A tryptophan on one of the target's helices is the most distinctive residue of this site. A tyrosine and a lysine lie about a turn away, and the surface continues across a strand into a loop rich in glycine and lysine. The target is a molybdate transport system regulatory protein from Cytophagales, possibly a single domain of it, and the binder is a helical miniprotein of 92 residues.

Target sequence: MEKKLRIRCWITLDQEKFFGPGRLQLLTLIQSEGSLSKAARQMGMSYKKAWDMVNDLNSRGSQAYVIFKKGGEKGGGAEITDHAKKLINRFAALERKLEKIAADEAAIMDML

Starting binder sequence: SKLKKKSLEFLKELLKDSKEYIEKNKKVNQAEFMEYHEKRLKKAAKYAKDPKEKEDAEFALYEAIIWAYVYVQSGDLEGLEKYLNNAEKKVQ

Predicted complex (target, then binder):
């Protein structure tokens, strides 16, 4: 039997979820793909859900996280801001620290 | 196909509505704009023959709503027309 302690964390603003693993993944994919629609497809997420997540980030955050770039008749793309890059990096670093804490916790695993 | 016809009608009305915001210098409320066209999107998508086609249509039409909103918010009539005219060609 494989035993694994998993830790998930998320940030709330005014008791509502704001940033966690899902939004981290979305921003990371927007950065690599240059496109909200491509990021949504890769996550198996509807475009509406991806759009709602971006709008919530941009509206409740202190600064914009995602900027849409117009491209004329063929449409445009999306970029993440420096503000978003800082959040992504800091949150990923936090997740790595939490994974180490979880990996070092042997006593709980002996209680299963 | 009937879905193709309804998608074209959707895009033509989306362009007409969006141009009115820009031409009349109307203040756009994001939630109202998105909700209005989402209801229209759902009606058009009902003409899909199966769930896969419905999902693809919803994705494409929702993308059109998003970009129309972006152009309306920025007041970019030329960009709006170029984008939606191209979207109409792809449906045809």
């Amino acid at each position: 039997m494989e035993k694994k302690l998993r830790i998930r964390c998320w940030i709330t603003l005014d008791q509502e979820k704001f940033f966690g693993p899902g939004r981290l993944q979305l921003l990371t994919l927007i950065q690599s793909e240059g496109s909200l629609s491509k990021a949504a497809r890769q996550m198996g997420m509807s475009y509406k859900k991806a759009w709602d997540m971006v709008n919530d980030l941009n509206s409740r955050g202190s600064q914009a996280y995602v900027i849409f770039k117009k491209g004329g008749e063929k449409g445009g793309g999306a970029e993440i801001t420096d503000h978003a890059k800082k959040l992504i990096n800091r949150f990923a670093a936090l997740e790595r620290k939490l994974e180490k804490i979880a990996a070092d916790e042997a006593a709980i695993m002996d209680m299963l | 196909s009937k879905l193709k016809k309804k998608s074209l009608e959707f895009l033509k009305e989306l362009l007409k509505d969006s141009k009115e915001y820009i031409e009349k210098n109307k203040k756009v409320n994001q939630a109202e704009f998105m909700e209005y066209h989402e209801k229209r999107l759902k009606k058009a998508a009902k003409y899909a023959k199966d769930p896969k086609e419905k999902e693809d249509a919803e994705f494409a039409l929702y993308e059109a709503i998003i970009w129309a909103y972006v152009y309306v918010q920025s007041g970019d009539l030329e960009g709006l027309e170029k984008y939606l005219n191209n979207a109409e060609k792809k449906v045809q």

All structures here are computed, and each outcome reflects a predicted interface score, not a measured affinity.

At the start, the binder's third helix lays Phe59, Tyr62, Glu63, Ile66 and Tyr69 across the patch around target Tyr47 and Trp51, while its Trp67, Val70 and Tyr71 meet the strand and loop. The second and fourth helices add flanking contacts. Each step is compared with the parent sequence, meaning the best design up to that point.

The first step, Y62I+W67T, scores far below the starting design. Binder Tyr62 had rested against target Tyr47, Lys48 and Trp51, and binder Trp67 against target Phe68, Lys69, Gly76 and Gly77. With both rings replaced by smaller, branched side chains, the binder cannot be placed reliably. Lost aromatic surface is a likely cause, though the two effects cannot be separated.

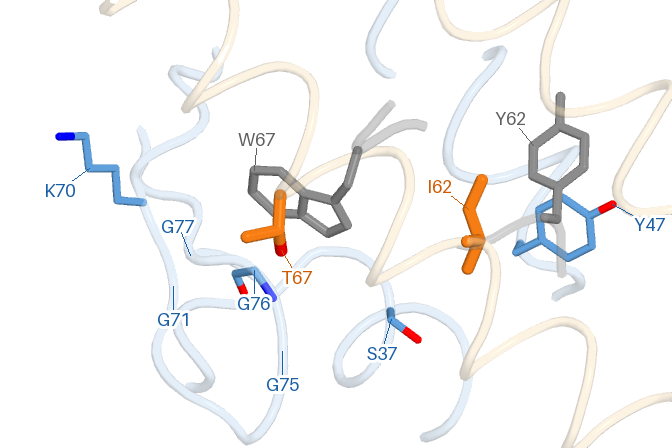
Y62I+W67T, with old side chains in gray, new ones in orange and target residues, including Tyr47, Lys70 and Gly76, in blue. Dashes in these pictures mark polar contacts in a single prediction; only those that persist from model to model count as bonds in the text.

Y69L, in the third helix, is predicted to bind better and is carried forward. Leucine lies against target Trp51, as the tyrosine did. Elsewhere, binder Phe59 gains contact with target Ser46, and binder Glu38 stops packing against target Lys48. A compact hydrophobic side chain may fit beside the indole more comfortably than a phenol ring.

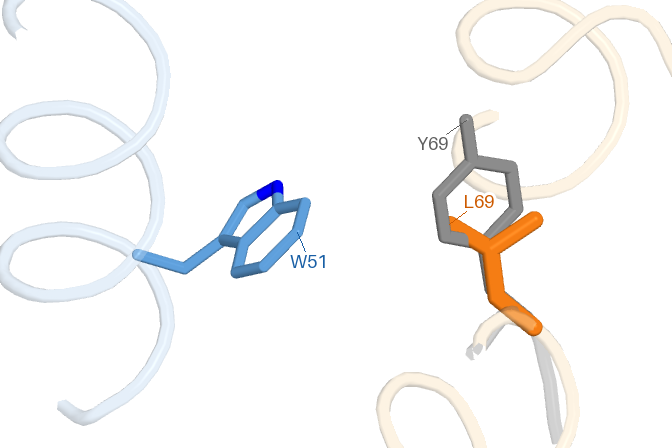
Y69L beside target Trp51.

Made on this new parent sequence, Y62L is computed to be highly unfavorable. Leucine keeps the tyrosine's contacts with target Tyr47 and Lys48 but misses Trp51. Binder Leu69 also parts from that tryptophan, and binder Phe59 from target Ser46, suggesting that a ring at position 62 helps seat the whole helix.

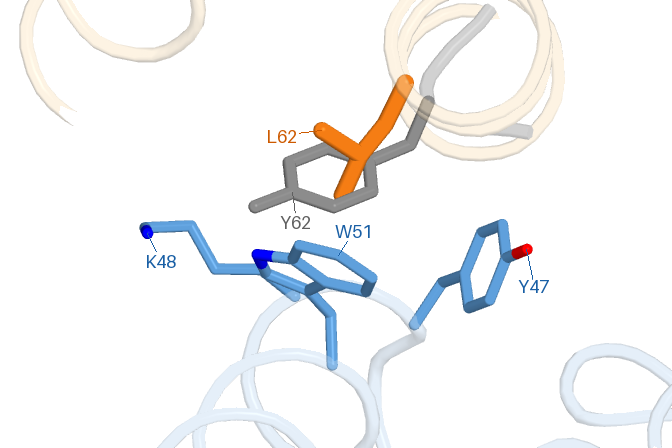
Y62L with target Tyr47, Lys48 and Trp51.

The pair F59W+E63M is far inferior by the score. In the parent sequence, binder Phe59 nestles among target Ala40, Arg41, Ser46 and Tyr47, and binder Glu63 leans on that same tyrosine. The variant yields no dependable model of the complex. Tryptophan may be too bulky here, but the loss of the glutamate could matter as well.

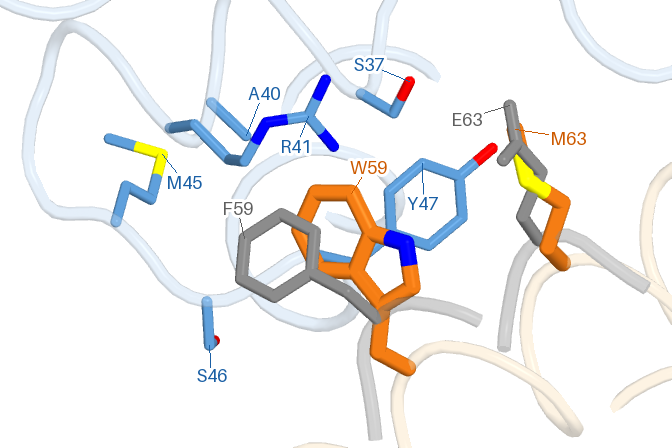
F59W+E63M near target Ala40, Arg41, Ser46 and Tyr47.

F59Y scores about level with the parent sequence, which is retained. The ring still meets target Arg41 and Tyr47, and the tyrosine trades contact with Ala40 and Ser46 for a hydrogen bond to the backbone of target Met45. Binder Glu38 also regains its packing against target Lys48. The gains and losses appear to cancel.

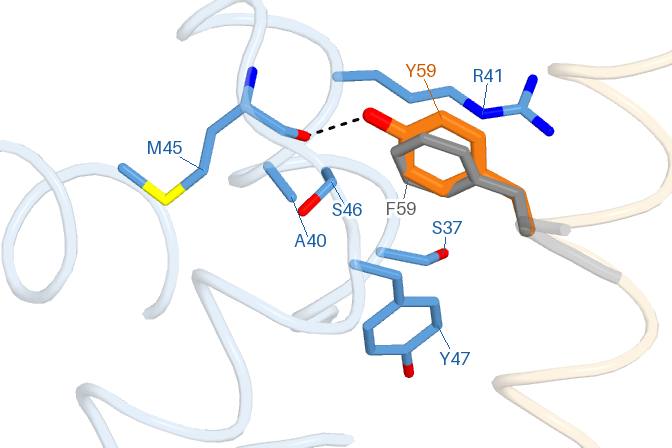
F59Y among target Arg41, Met45 and Tyr47.

With Y62L+N86Q, the design is predicted to bind much more weakly. Binder Tyr62 had spanned target Tyr47, Lys48 and Trp51, while Asn86, in the binder's fourth helix, touched target Glu73. No trustworthy placement remains for comparison. Y62L alone already carries a large penalty, so little can be concluded about the glutamine.

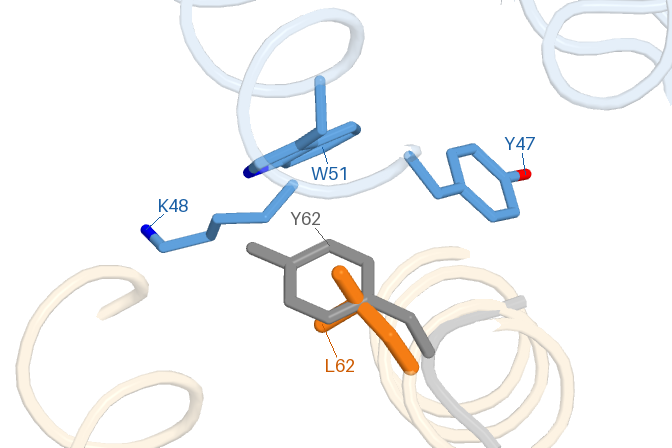
The Y62L substitution of this pair, facing target Tyr47, Lys48 and Trp51.

F59Q scores below the parent sequence. Glutamine only grazes target Tyr47 and gives up the ring's other contacts. The salt bridge from binder Asp56 to target Arg41 disappears, as does the hydrogen bond from binder Ser74 to target Lys70. A new bond between binder Tyr71 and the backbone of target Gly71 apparently cannot compensate.

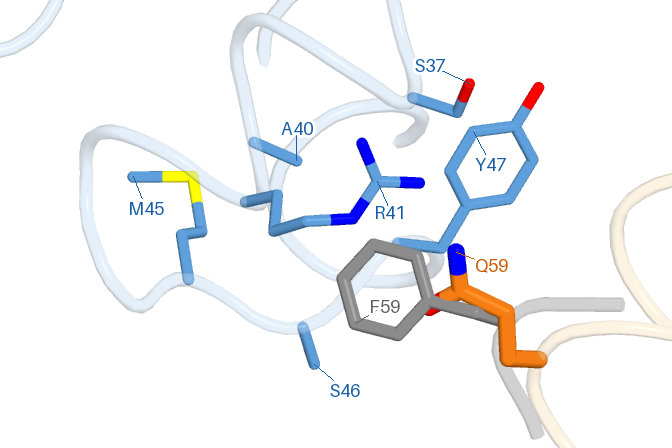
F59Q with target Ala40, Arg41, Ser46 and Tyr47.

F59S is also predicted to bind worse. Serine makes only glancing contact with target Tyr47; again the Arg41 salt bridge is lost and the Gly71 hydrogen bond gained, while binder Val70 leaves target Lys70. Two polar residues of different length thus behave alike, which points to the missing ring as the common cause.

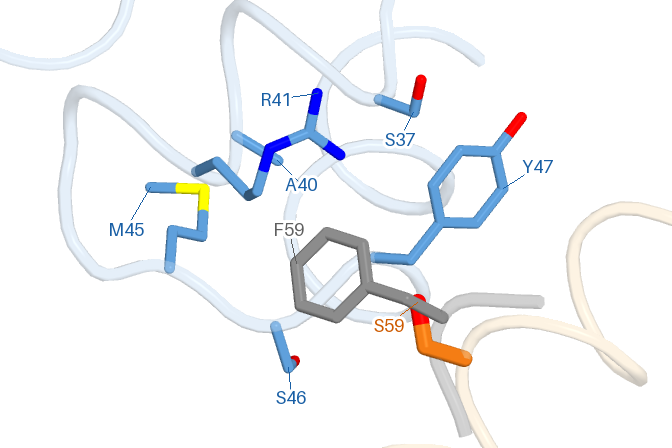
F59S with target Ala40, Arg41, Ser46 and Tyr47.

The substitution L69V is computed to be unfavorable. Valine is one carbon shorter in reach than leucine and has no consistent contact with the target, although binder Trp67 picks up target Lys70. Hydrophobic character alone seems insufficient when the side chain cannot extend toward target Trp51.

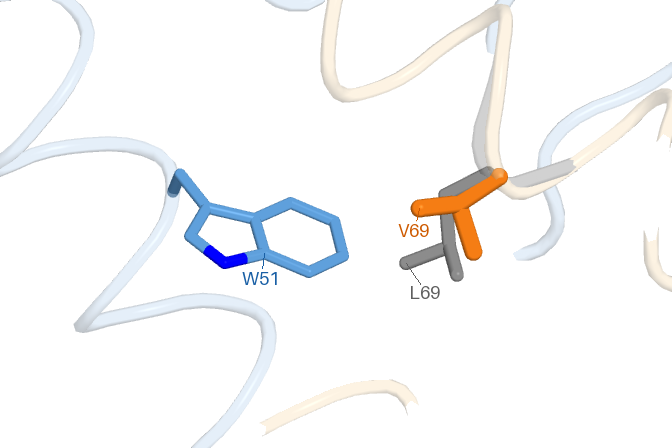
L69V next to target Trp51.

At the same position, L69S scores far below the parent sequence. Serine likewise falls short of target Trp51, and the hydrogen bond from binder Gln30 to target Asn55 is lost too. The larger penalty may reflect a small polar group unsettling the region where the binder's second and third helices meet the target.

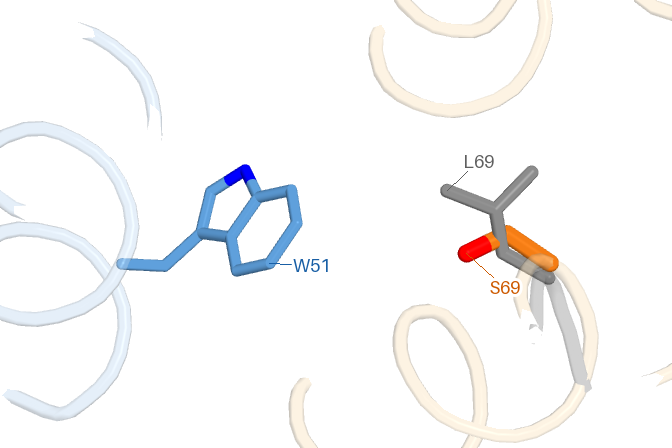
L69S next to target Trp51.

K42E+Y62F is superior by the score, and both substitutions join Y69L in the parent sequence. Phenylalanine preserves the contacts with target Tyr47, Lys48 and Trp51, so the tyrosine hydroxyl looks dispensable. Position 42, in the binder's second helix, makes no lasting target contact with either charge, but nearby Glu38 packs against target Lys48 once more. A less polar ring could help, as could added negative charge opposite a lysine-rich site; neither is tested alone.

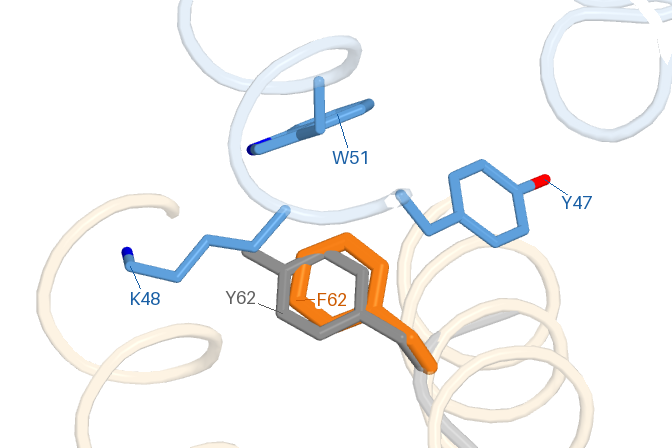
The Y62F substitution of this pair, with target Tyr47, Lys48 and Trp51.

F59L is predicted to bind far worse than the updated parent sequence. Where phenylalanine touches target Ser37, Ala40, Arg41, Ser46 and Tyr47, leucine reaches only Tyr47, and binder Asp56 loses its salt bridge to Arg41. The pocket seems to prefer a flat aromatic face. The contacts do not explain why leucine costs more than glutamine or serine did in the earlier background.

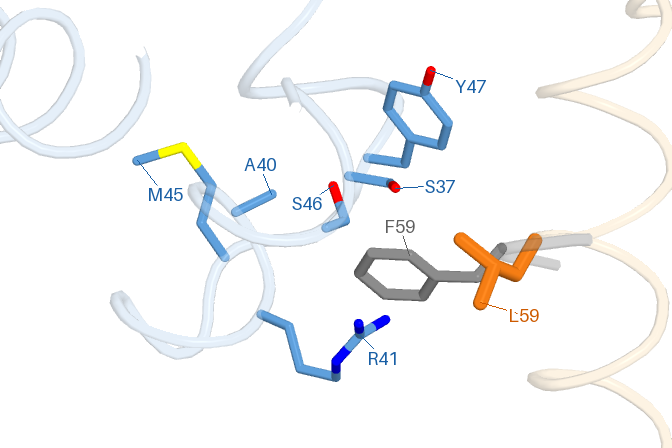
F59L amid target Ser37, Ala40, Arg41, Ser46 and Tyr47.

The next step, F62Q+W67H, is computed to be strongly unfavorable. Binder Phe62 had covered target Tyr47, Lys48 and Trp51, and binder Trp67 had stretched from target Phe68 and Lys69 to Gly75, Gly76 and Gly77. With more polar residues at both positions, the bound arrangement becomes uncertain, plausibly because too much nonpolar packing is removed at once.

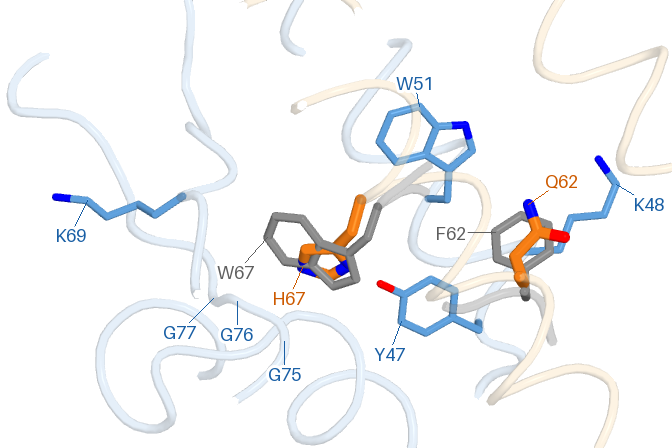
F62Q+W67H with target Tyr47, Trp51, Lys69 and Gly75 to Gly77.

Y71T, late in the third helix, is inferior by the score. The tyrosine lies along target Lys70 and hydrogen bonds to the backbone of Gly71 and Gly72, whereas threonine keeps no regular contact. Binder Val70 and Ser74 also lose their hold on that lysine. Glycine leaves the backbone accessible, but a hydroxyl probably needs a long side chain to reach it here.

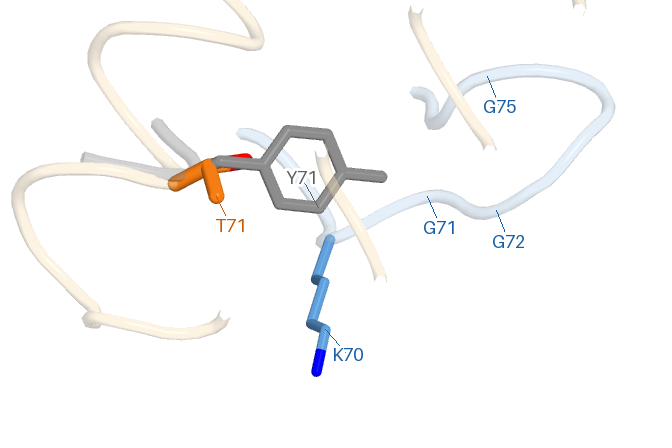
Y71T by target Lys70, Gly71 and Gly72.

F62A is predicted to bind much more weakly. Alanine retains target Tyr47 but loses Lys48 and Trp51, and an added contact between binder Trp67 and target Lys70 does not make up the difference. As with leucine at this position, the likely problem is a side chain that cannot span the patch.

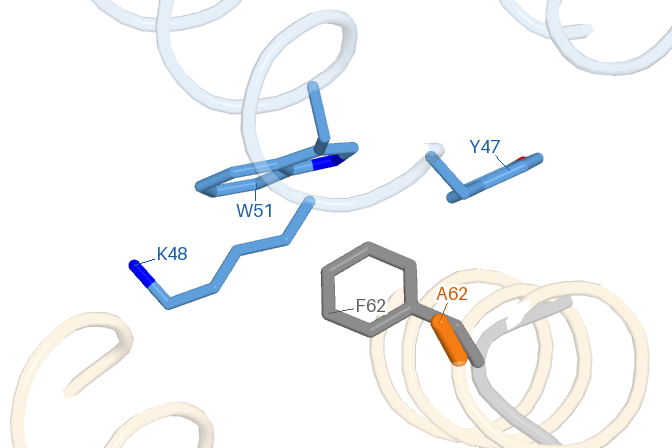
F62A opposite target Tyr47, Lys48 and Trp51.

The combination F59S+N86Y scores far below the parent sequence. Serine again vacates the pocket and just brushes target Tyr47. Binder Tyr86 lies against target Glu73 and Lys74 but lacks the asparagine's hydrogen bond to the Glu73 backbone. Binder Glu38, Asp56 and Ser74 lose interactions with target Lys48, Arg41 and Lys70, respectively. F59S was unfavorable alone, and the tyrosine's share remains unresolved.

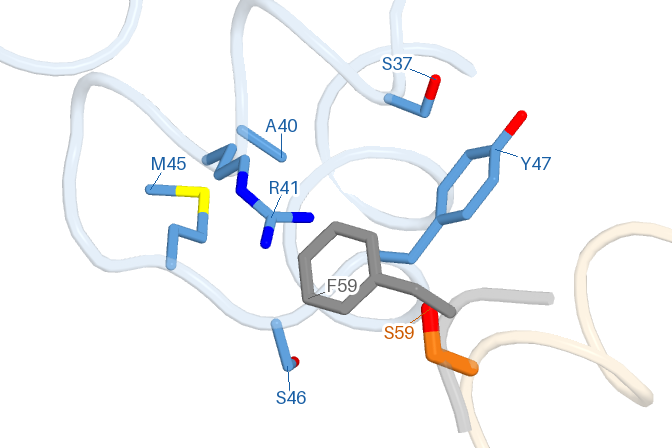
The F59S substitution of this pair, near target Ser37, Arg41 and Tyr47.

W67F is predicted to bind more tightly and is kept. The smaller ring holds target Phe68, Gly76 and Gly77 while releasing Lys69 and Gly75. Packing is also lost between binder Glu38 and target Lys48, binder Leu69 and target Trp51, and binder Tyr83 and target Lys74. Phenylalanine may sit more easily against the loop, but these losses do not themselves explain the improvement.

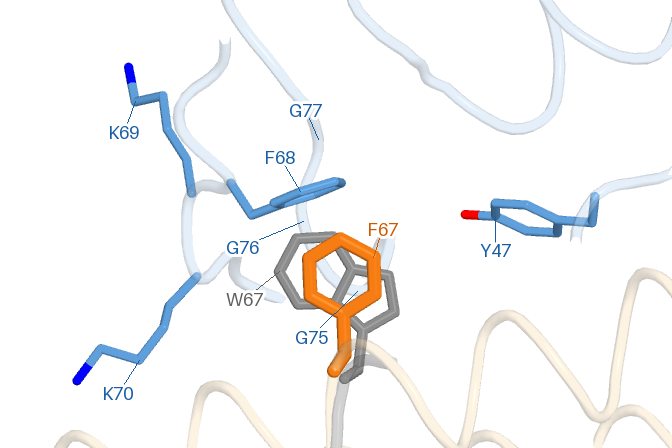
W67F against target Phe68, Lys69 and Gly75 to Gly77.

The best design overall carries K42E+Y62F+W67F+Y69L. It scores far above the start, and its interface is modelled with confidence.

Final binder sequence: SKLKKKSLEFLKELLKDSKEYIEKNKKVNQAEFMEYHEKRLEKAAKYAKDPKEKEDAEFALFEAIIFALVYVQSGDLEGLEKYLNNAEKKVQ

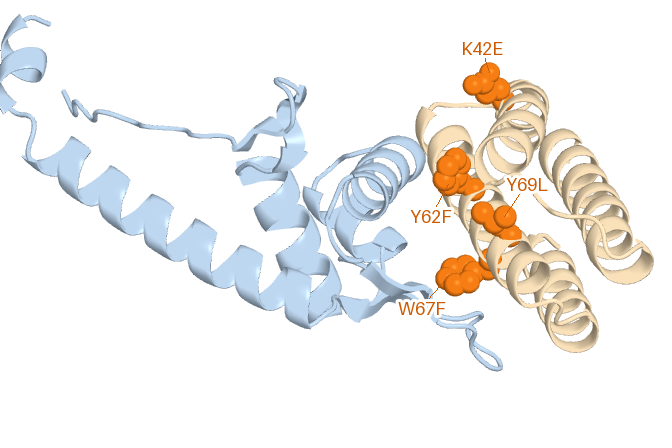
The final complex, with the target in pale blue, the binder in pale orange and the side chains that differ from the start as orange spheres.

Against this target, the predictions favor a helix that presents a row of aromatic side chains. Binder position 59 takes phenylalanine or tyrosine beside target Arg41 and Tyr47, and position 62 takes either ring to span target Tyr47, Lys48 and Trp51, with phenylalanine in the best design. Phenylalanine is preferred to tryptophan at 67, against target Phe68 and the glycine loop, and tyrosine to threonine at 71, where it reaches the loop backbone. Leucine is the best residue tried at 69, although its contact with target Trp51 is absent from the final model.

Around this core, the final model keeps salt bridges from binder Glu38, Asp56 and Asp76 to target Lys48, Arg41 and Lys70, and hydrogen bonds from binder Gln30 and Ser74 to target Asn55 and Lys70, though none of these binder residues is varied. The predictions argue against aliphatic or nonaromatic polar replacements for the rings at 59 and 62, and against short side chains at 69 and 71.